Biochemist: This site, on an RNA-binding protein from Porphyromonas, mixes oily side chains with acids and lysines across helices and loops. How does an antibody cover the greasy parts without stranding the charges?

The target: MQKRYPEKIGTVLKEWLEKEADFAEGVYQDKALQLFRKKMAPIAGHIKESSCRHNTLYVRMRSSAMAQMLRENKEQIMQSINEDLNYIAIEDIRIFN

The starting antibody Fv: VH: QVQLVQSGAEVKKPGSSVKVSCKASGGTAFLPQVSWVRQAPGQGLEWMGWINTIIGRPNYAQKFQGRVIITADESSNTAYMELNSLKSEDTAVYYCAKVKVYDDYKKRKPEAATLDIWGQGTMVTVSS VL: DIVLTQTPLSLPVSLGDQASISCRSSQSLVGSDGNNNLHWYLQKPGQSPKLLIYKGSDRESGVPDRFSGSGSGTDFTLKISRVEAEDLGVYFCSQAFKGPSFTFGAGTKLELK

The predicted pose of the binder on its target:
């Protein structure tokens, strides 16, 4: 019974660490979305929807002009969010109108 | 720009505990990781531990393991450091500092980190 | 743990002098990108420490170009080309290479003769 304890603990720990990694990634992406919305507060009226999945921010804009402005600034926005997090949470922003 | 404002000076008796707060203000007022560093009078800097405020996971210096508790309240952008079983040797200025990570865009395990923004410090005096 | 050894511990200077402060690491601080993961802080009298130099040689925003960092691997130097009164205080080298732990050198006090 005692001889199997280290192996069982090792298996459980591995499964727990894999779940913790998935959980942590989701927490970072949720925070990245919150930071995006906070940084974009001055233009929040022009944003119809926003979401984050698979390290990508998805943003629906109410106008083509505002969508183009956001596209022209997306690298700066991603860098600002990721720097605030000390973590690469966002690898792309996809903008729709 | 983000600023860190710490709670005020404290005078404590040996054997008691102290809890120092560190609140972010200005800018987006966000603290991804916070380190705690102390400095005894006339001495150098001593790292105590840090917390990842996003996932709530602390790491402690071995010297303080079992005596220090570092926590964060993400909603208020405030970190806390509690030091228990105080001794006269714990008389020091306690600083919080924001951790900045310098990362290649593709890296997930950064190799360089600094303390780029520091609080004003909190003097804790332990005397009988 | 990585140990950082600073020399000298006290550096008396006159204003206008060049100053040089050394930091030796017990282990190499060269990262996968070839950069040196050694950082420098200044603590002016009565103030919190402030970041001066990161990654061996990069100046933090607002740091004058009279400050320069150099070195590689285990041996690092901070130089001040012309010391001004605002440069007086204690200089600390620091590292957090590949881990959550920060370590500091003992400090070098730059003070007037």
């Amino acid at each position: 019974m005692q001889k199997r304890y280290p192996e069982k603990i090792g298996t459980v720990l591995k499964e727990w660490l894999e779940k913790e990694a998935d959980f942590a990634e989701g927490v970072y992406q949720d925070k990245a979305l919150q930071l995006f919305r906070k940084k974009m507060a001055p233009i929040a009226g022009h944003i119809k929807e926003s979401s984050c999945r698979h390290n990508t921010l998805y943003v629906r804009m109410r106008s083509s002009a505002m969508a183009q402005m956001l596209r022209e600034n997306k690298e700066q926005i991603m860098q600002s969010i990721n720097e605030d997090l000390n973590y690469i949470a966002i690898e792309d922003i996809r903008i729709f109108n | 720009q983000v600023q860190l404002v710490q709670s005020g000076a404290e005078v404590k008796k040996p054997g008691s505990s102290v809890k120092v707060s560190c609140k972010a203000s200005g800018g987006t007022a966000f603290l991804p990781q916070v380190s705690w560093v102390r400095q005894a009078p006339g001495q150098g800097l001593e790292w105590m531990g840090w917390i990842n405020t996003i996932i709530g996971r602390p790491n402690y210096a071995q010297k303080f393991q079992g005596r220090v508790i570092i926590t964060a309240d993400e909603s208020s952008n405030t970190a806390y450091m509690e030091l228990n079983s105080l001794k006269s040797e714990d008389t020091a200025v306690y600083y919080c500092a924001k951790v900045k990570v310098y990362d290649d865009y593709k890296k997930r395990k950064p190799e360089a980190a600094t303390l780029d923004i520091w609080g004003q410090g909190t003097m804790v005096t332990v005397s009988s | 743990d990585i140990v950082l050894t600073q020399t000298p511990l006290s550096l008396p200077v006159s204003l206008g002098d060049q100053a040089s402060i050394s930091c030796r690491s017990s282990q190499s601080l060269v990262g996968s990108d070839g950069n040196n993961n050694l950082h420098w802080y200044l603590q002016k009298p009565g103030q919190s420490p402030k970041l001066l130099i990161y990654k061996g040689s990069d100046r933090e925003s607002g740091v004058p170009d009279r400050f320069s960092g150099s070195g590689s691997g285990t041996d690092f130097t901070l130089k001040i080309s012309r010391v001004e009164a605002e440069d007086l205080g204690v200089y600390f080298c620091s590292q957090a290479f590949k881990g959550p732990s920060f370590t500091f050198g003992a400090g070098t006090k730059l003070e007037l003769k």

Structural biologist: Every structure here, and every rise, fall or tie, is a computational estimate rather than a measurement. Numbering runs sequentially along each chain, not by an antibody scheme. Each trial is compared with the template, the best design so far. Initially, the heavy chain's CDR-H1 meets target Lys38 and Asp84 to Asn86, CDR-H2 meets Glu20, Ala24 and Tyr28, and CDR-H3 meets Asn86 and Ile88.

Biochemist: What does heavy-chain R57E do?

Structural biologist: The score is essentially unchanged. In CDR-H2, Arg57 forms a salt bridge with target Glu20, while glutamate finds no lasting partner. That bridge seems dispensable here, and the template stays.

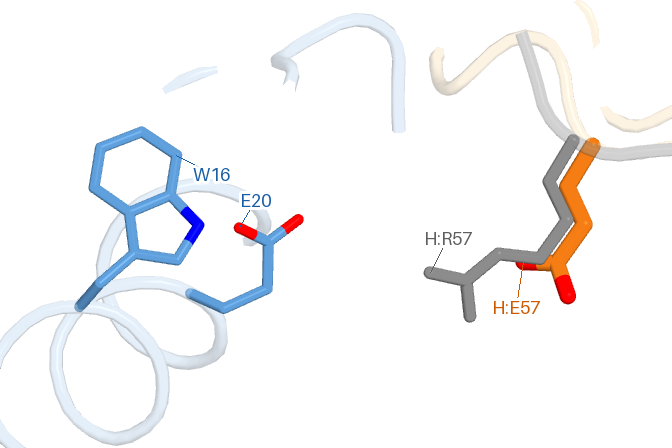
Heavy-chain R57E beside target Trp16 and Glu20, with the old side chain gray, the new one orange and target residues blue. In every panel, a dashed line is a polar contact in that particular model; the description keeps to bonds found in a majority of the models.

Biochemist: And heavy-chain I54F with V99Y?

Structural biologist: The pair is less likely to bind, by the model. In the template, Ile54 rests against target Tyr28, and Val99's backbone hydrogen-bonds to target Asn86. The variant has no reliable placement, so its contacts are unknown. Either ring might be too bulky.

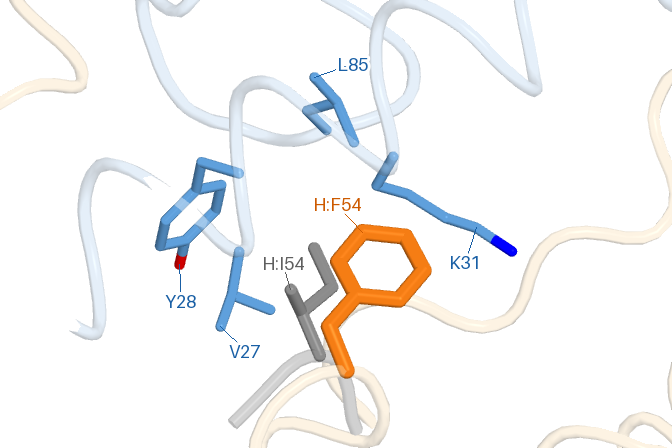
Heavy-chain I54F laid onto the earlier pose, near target Val27, Tyr28, Lys31 and Leu85.

Biochemist: How about heavy-chain D104N, in CDR-H3?

Structural biologist: A predicted gain, making this the template. Aspartate has no stable contact, and neutral asparagine only grazes target Ile88, which explains little. The pose moves, though: heavy-chain Thr28 reaches target Lys39, Trp50 meets Leu17, and Asn52 hydrogen-bonds to Glu20, while Ile55 leaves Ala24. The benefit may be indirect.

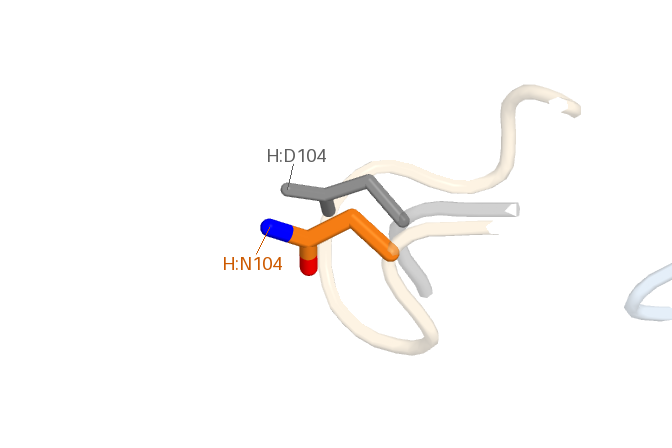
Heavy-chain D104N, with the old binder laid onto the new pose and no target residue close enough to draw.

Biochemist: What comes of heavy-chain P32L?

Structural biologist: It is inferior by the score. Pro32, in CDR-H1, nestles against target Asp84 and Leu85; leucine keeps only Asp84. The binder shifts, and despite new contacts nearby, heavy-chain Phe30 loses both residues and Thr28 loses its backbone bond to target Lys38. Proline's compact, rigid ring probably positions this loop.

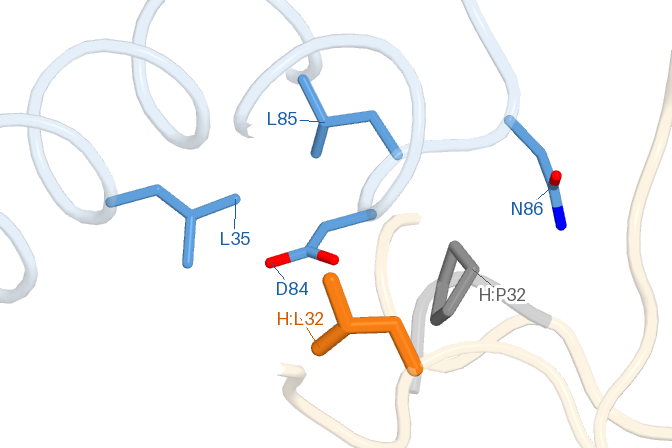
Heavy-chain P32L near target Leu35, Asp84, Leu85 and Asn86.

Biochemist: Suppose we take heavy-chain I55Y.

Structural biologist: That gives a predicted loss. Ile55 lies against target Glu20, whereas tyrosine reaches Ala24 and Tyr28. In the altered pose, heavy-chain Trp50, Asn52 and Ala113 lose their respective contacts with target Leu17, Glu20 and Leu13. The ring appears to pull the binder off that helical surface.

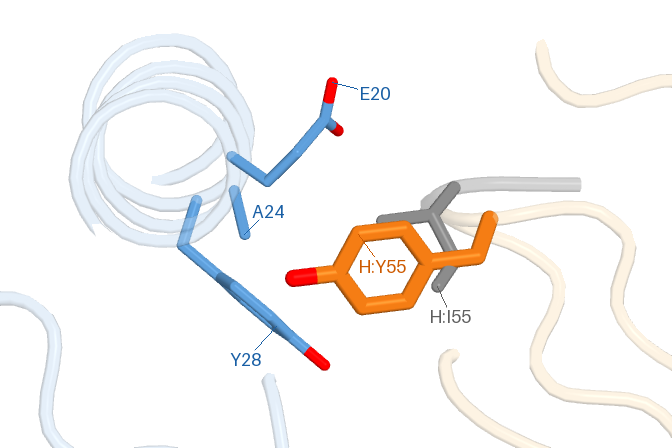
Heavy-chain I55Y with target Glu20, Ala24 and Tyr28.

Biochemist: What about heavy-chain A113V?

Structural biologist: The model calls it a tie, so the template stands. Either side chain at this CDR-H3 position touches target Leu13. Elsewhere, contacts form with target Val27 and Lys14, and one with Asn82 disappears. Valine fits, without evident advantage.

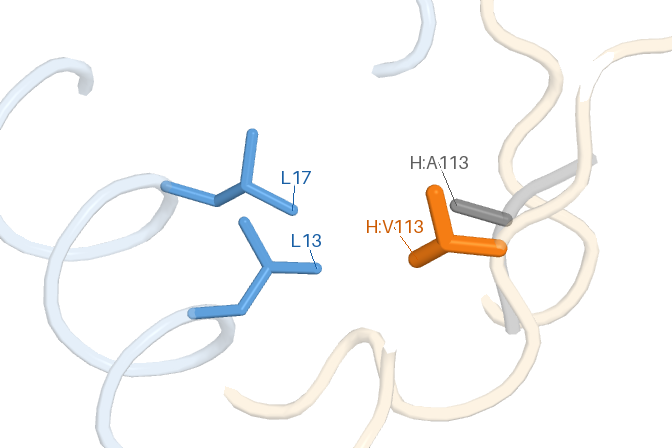
Heavy-chain A113V beside target Leu13 and Leu17.

Biochemist: And heavy-chain P32Y together with I54F?

Structural biologist: Far less likely to bind, by the model. Pro32 and Ile54 normally cover target Asp84, Leu85 and Tyr28, but with these rings no dependable pose emerges. Crowding is plausible. I54F appears in both unplaceable variants, which makes it suspect, though neither isolates it.

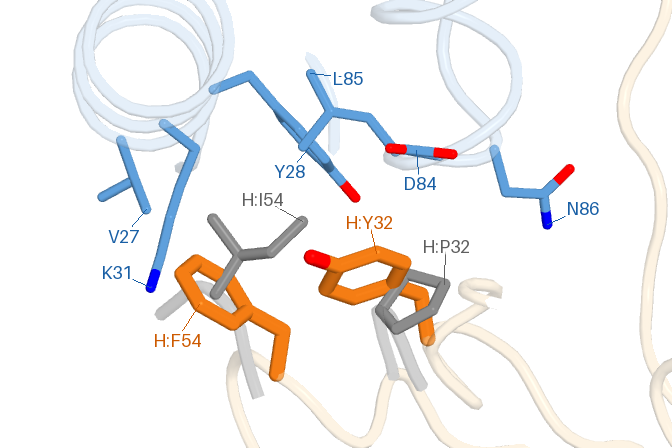
Heavy-chain I54F and P32Y near target Val27, Tyr28, Lys31, Asp84, Leu85 and Asn86.

Biochemist: How does heavy-chain F30W fare?

Structural biologist: By the score, it is inferior. Phe30 sits among target Lys31, Leu35, Asp84 and Leu85, where leucines and the lysine's carbon chain suit a nonpolar ring. Tryptophan merely brushes Asp84, suggesting that it is too large for the niche. Neighboring CDR-H1 contacts also go, and additions elsewhere don't compensate.

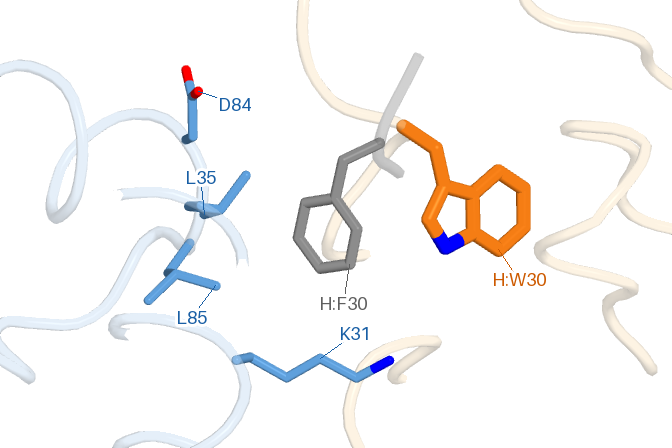
Heavy-chain F30W among target Lys31, Leu35, Asp84 and Leu85.

Biochemist: What happens with heavy-chain T28E plus light-chain G99V?

Structural biologist: Together they bring a predicted loss. Glu28 forms a salt bridge with target Lys39, but gives up threonine's packing on Leu35, Lys38 and Lys39 and the backbone bond to Lys38. In CDR-L3, Val99 loses glycine's faint touch on target Val12 and Leu13. The pose shifts and sheds other contacts; either mutation could be responsible.

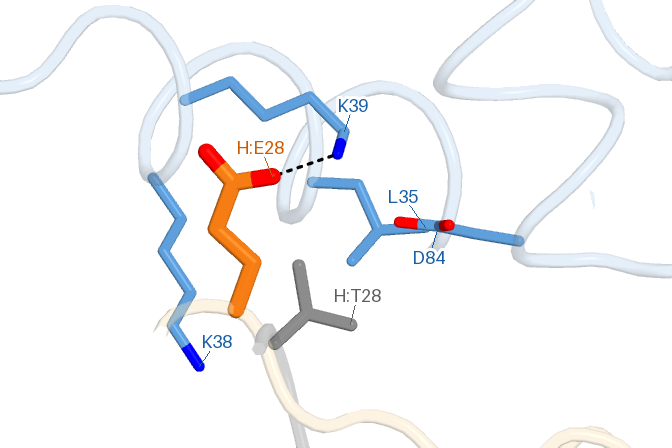
Heavy-chain T28E near target Leu35, Lys38, Lys39 and Asp84.

Biochemist: And heavy-chain D103L?

Structural biologist: This one is more likely to bind, by the model, and becomes the template. Asp103 in CDR-H3 has no steady partner, while leucine settles against target Asn82, Asn86, Tyr87 and Ile88. Replacing a charge that prefers water with a hydrocarbon that covers this patch probably helps, although the shifted pose separates heavy-chain Thr28 from target Lys39.

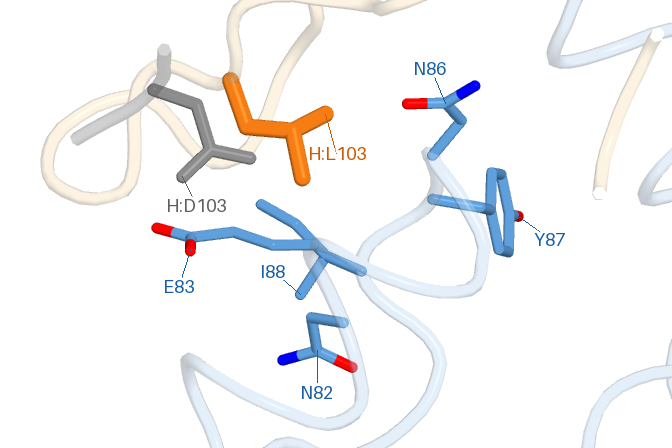
Heavy-chain D103L with target Asn82, Glu83, Asn86, Tyr87 and Ile88.

Biochemist: What of heavy-chain R57K with light-chain G31N?

Structural biologist: The score holds level, and neither is kept. Both positions lack steady contacts in this template. Lys57 now skims target Glu20, and Asn31 in CDR-L1 meets Gly10. The binder moves, adding contacts with target Gly10, Lys14 and Leu17, while heavy-chain Pro32 leaves Asp84. More touching needn't mean a better prediction.

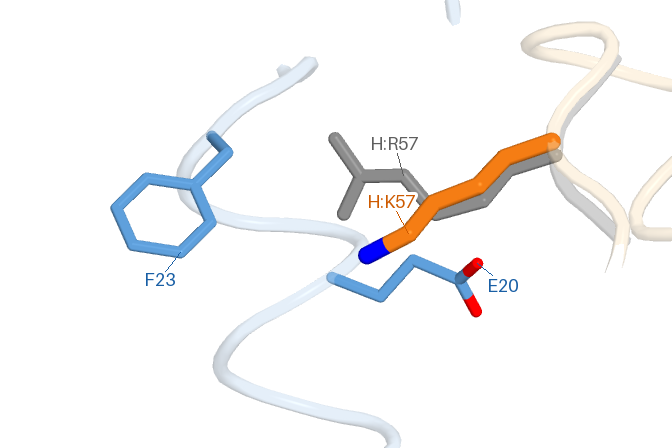
Heavy-chain R57K near target Glu20 and Phe23.

Biochemist: Does light-chain N37W matter?

Structural biologist: It makes no predicted difference and is set aside. Heavy-chain Asn59 picks up a hydrogen bond to target Glu20, but neither asparagine nor tryptophan at this CDR-L1 position holds the target. The ring presumably has nothing within reach to cover.

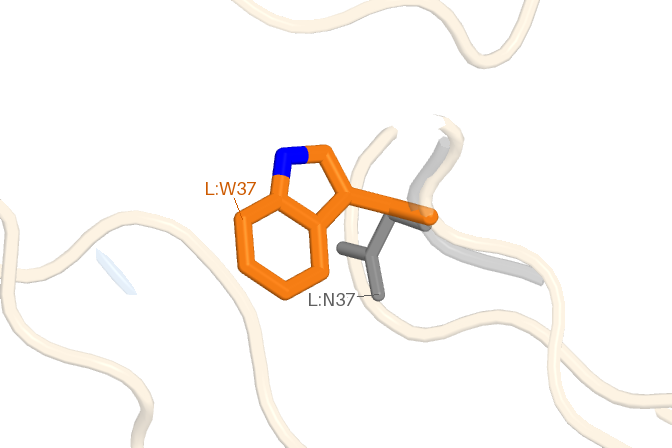
Light-chain N37W, with the old binder laid onto the new pose and no target residue close enough to draw.

Biochemist: How about heavy-chain K100P and V101I?

Structural biologist: The predicted loss is large. Position 100 only grazes target Asn86 either way. Ile101 still touches Asn86, but loses valine's backbone hydrogen bond to it and the contact with target Trp16, and the pose moves. Proline could distort CDR-H3, or isoleucine could crowd it; this trial cannot tell which.

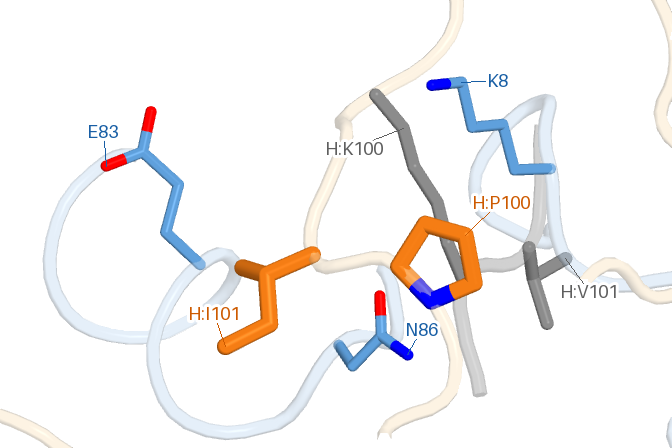
Heavy-chain V101I and K100P, with the old binder laid onto the new pose, near target Lys8, Glu83 and Asn86.

Biochemist: And heavy-chain N104D with R108P?

Structural biologist: Neither superior nor inferior by the score, so the template keeps Asn104 and Arg108. Aspartate brushes target Ile88 just as asparagine does. Proline forfeits arginine's packing and salt bridge with target Glu91, while heavy-chain Tyr105 gains a hydrogen bond to Asn82 in a shifted pose. The bridge looks optional, and Asn104's earlier advantage may depend on context.

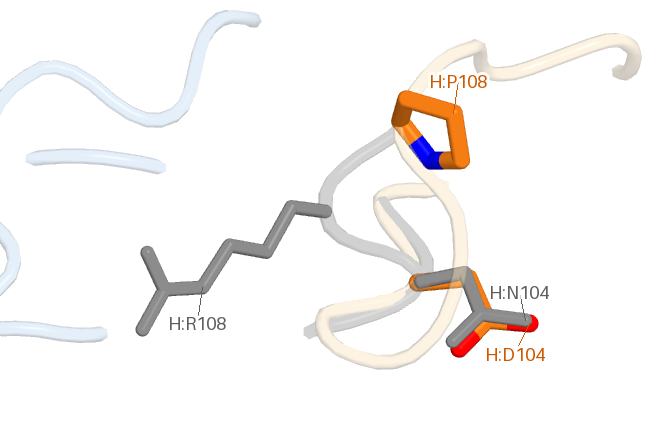
Heavy-chain R108P and N104D, with the old binder laid onto the new pose and no target residue close enough to draw.

Biochemist: What do light-chain G31D and G99T do together?

Structural biologist: They are superior by the score, and both join the template. Neither glycine has a lasting contact. Asp31 forms a salt bridge with target Lys14, as does light-chain Asp33 in the new pose. Thr99 hydrogen-bonds to the backbone of target Gly10 and Thr11 through both its backbone and its hydroxyl, and packs against Leu13 and Trp16. Threonine seems suited to a polar loop beside oily residues, but the credit cannot be divided.

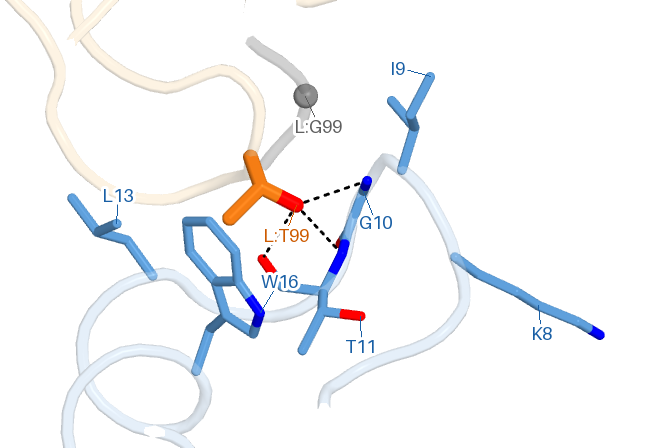
Light-chain G99T with target Lys8, Ile9, Gly10, Thr11, Leu13 and Trp16.

Biochemist: What about heavy-chain T28S?

Structural biologist: By the model, binding is about equally likely, and threonine stays. Serine preserves the hydrogen bond that Thr28 now makes to target Asp84, but loses the backbone bond to Lys38 and the packing on Lys39. A small hydroxyl side chain may be enough.

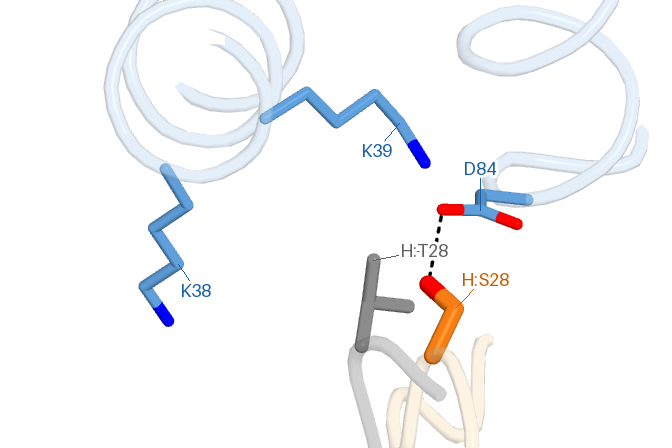
Heavy-chain T28S near target Lys38, Lys39 and Asp84.

Biochemist: And heavy-chain R57K combined with A113V?

Structural biologist: The combination yields a predicted gain and is carried forward. Lysine keeps the salt bridge arginine now makes with target Glu20, while dropping a contact with Tyr5. Where alanine skims target Leu13 and Leu17, valine packs against both and Lys14. Each mutation appeared in an earlier tie, so the pairing or the changed template may matter; perhaps valine now has a gap to fill.

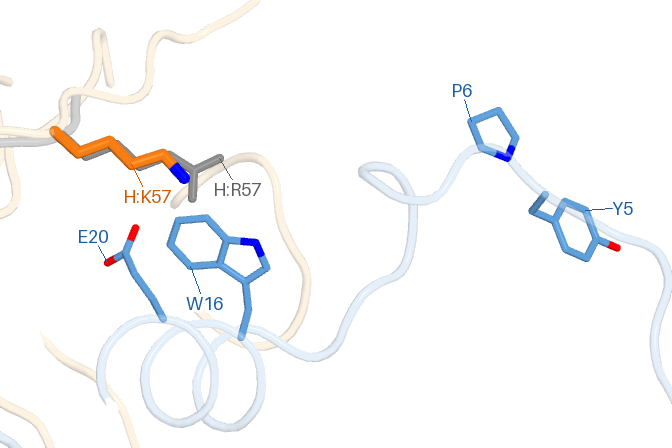
Heavy-chain R57K with target Tyr5, Pro6, Trp16 and Glu20.

Biochemist: How does heavy-chain Q33L compare?

Structural biologist: It comes out even by the score and is not adopted. This CDR-H1 position trades glutamine's hydrogen bond to target Asn86 for leucine's packing on Leu17. The polar and nonpolar options seem to balance.

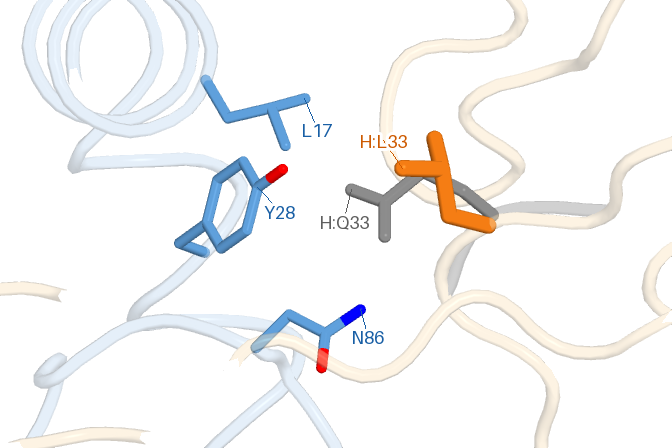
Heavy-chain Q33L near target Leu17, Tyr28 and Asn86.

Biochemist: Which design is best overall?

Structural biologist: The one with heavy-chain R57K, D103L, D104N and A113V, and light-chain G31D and G99T. By the model, it is far more likely to bind than the start, and its interface is confidently predicted.

Its sequence: VH: QVQLVQSGAEVKKPGSSVKVSCKASGGTAFLPQVSWVRQAPGQGLEWMGWINTIIGKPNYAQKFQGRVIITADESSNTAYMELNSLKSEDTAVYYCAKVKVYLNYKKRKPEAVTLDIWGQGTMVTVSS VL: DIVLTQTPLSLPVSLGDQASISCRSSQSLVDSDGNNNLHWYLQKPGQSPKLLIYKGSDRESGVPDRFSGSGSGTDFTLKISRVEAEDLGVYFCSQAFKTPSFTFGAGTKLELK

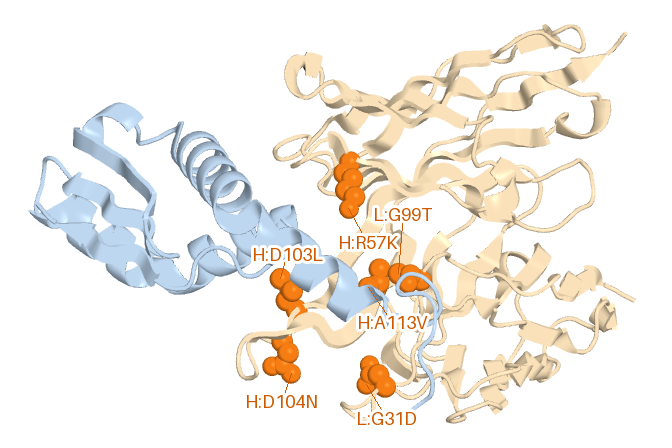
The whole final complex, with the target pale blue, the binder pale orange and side chains that differ from the start as orange spheres.

Biochemist: So what does this target want?

Structural biologist: The predictions favor closely fitted nonpolar side chains on the heavy chain: Phe30 and Pro32 around target Leu85, isoleucines at 54 and 55 by Tyr28 and Glu20, Leu103 against Tyr87 and Ile88, and Trp50 and Val113 over Leu13 and Leu17. They also favor a small hydroxyl at heavy-chain 28 and a CDR-H3 backbone that hydrogen-bonds to target Asn86. On the light chain, the favored pair is an acid at 31 facing target Lys14 and threonine at 99 bonding to the Gly10 and Thr11 backbone.

They argue against extra bulk at heavy-chain 30, 32 and 55, and possibly 54, and against combining proline at 100 with isoleucine at 101. Salt bridges to target Glu20 and Glu91 appear expendable, and one to Lys39 does not make up for the losses that accompany it.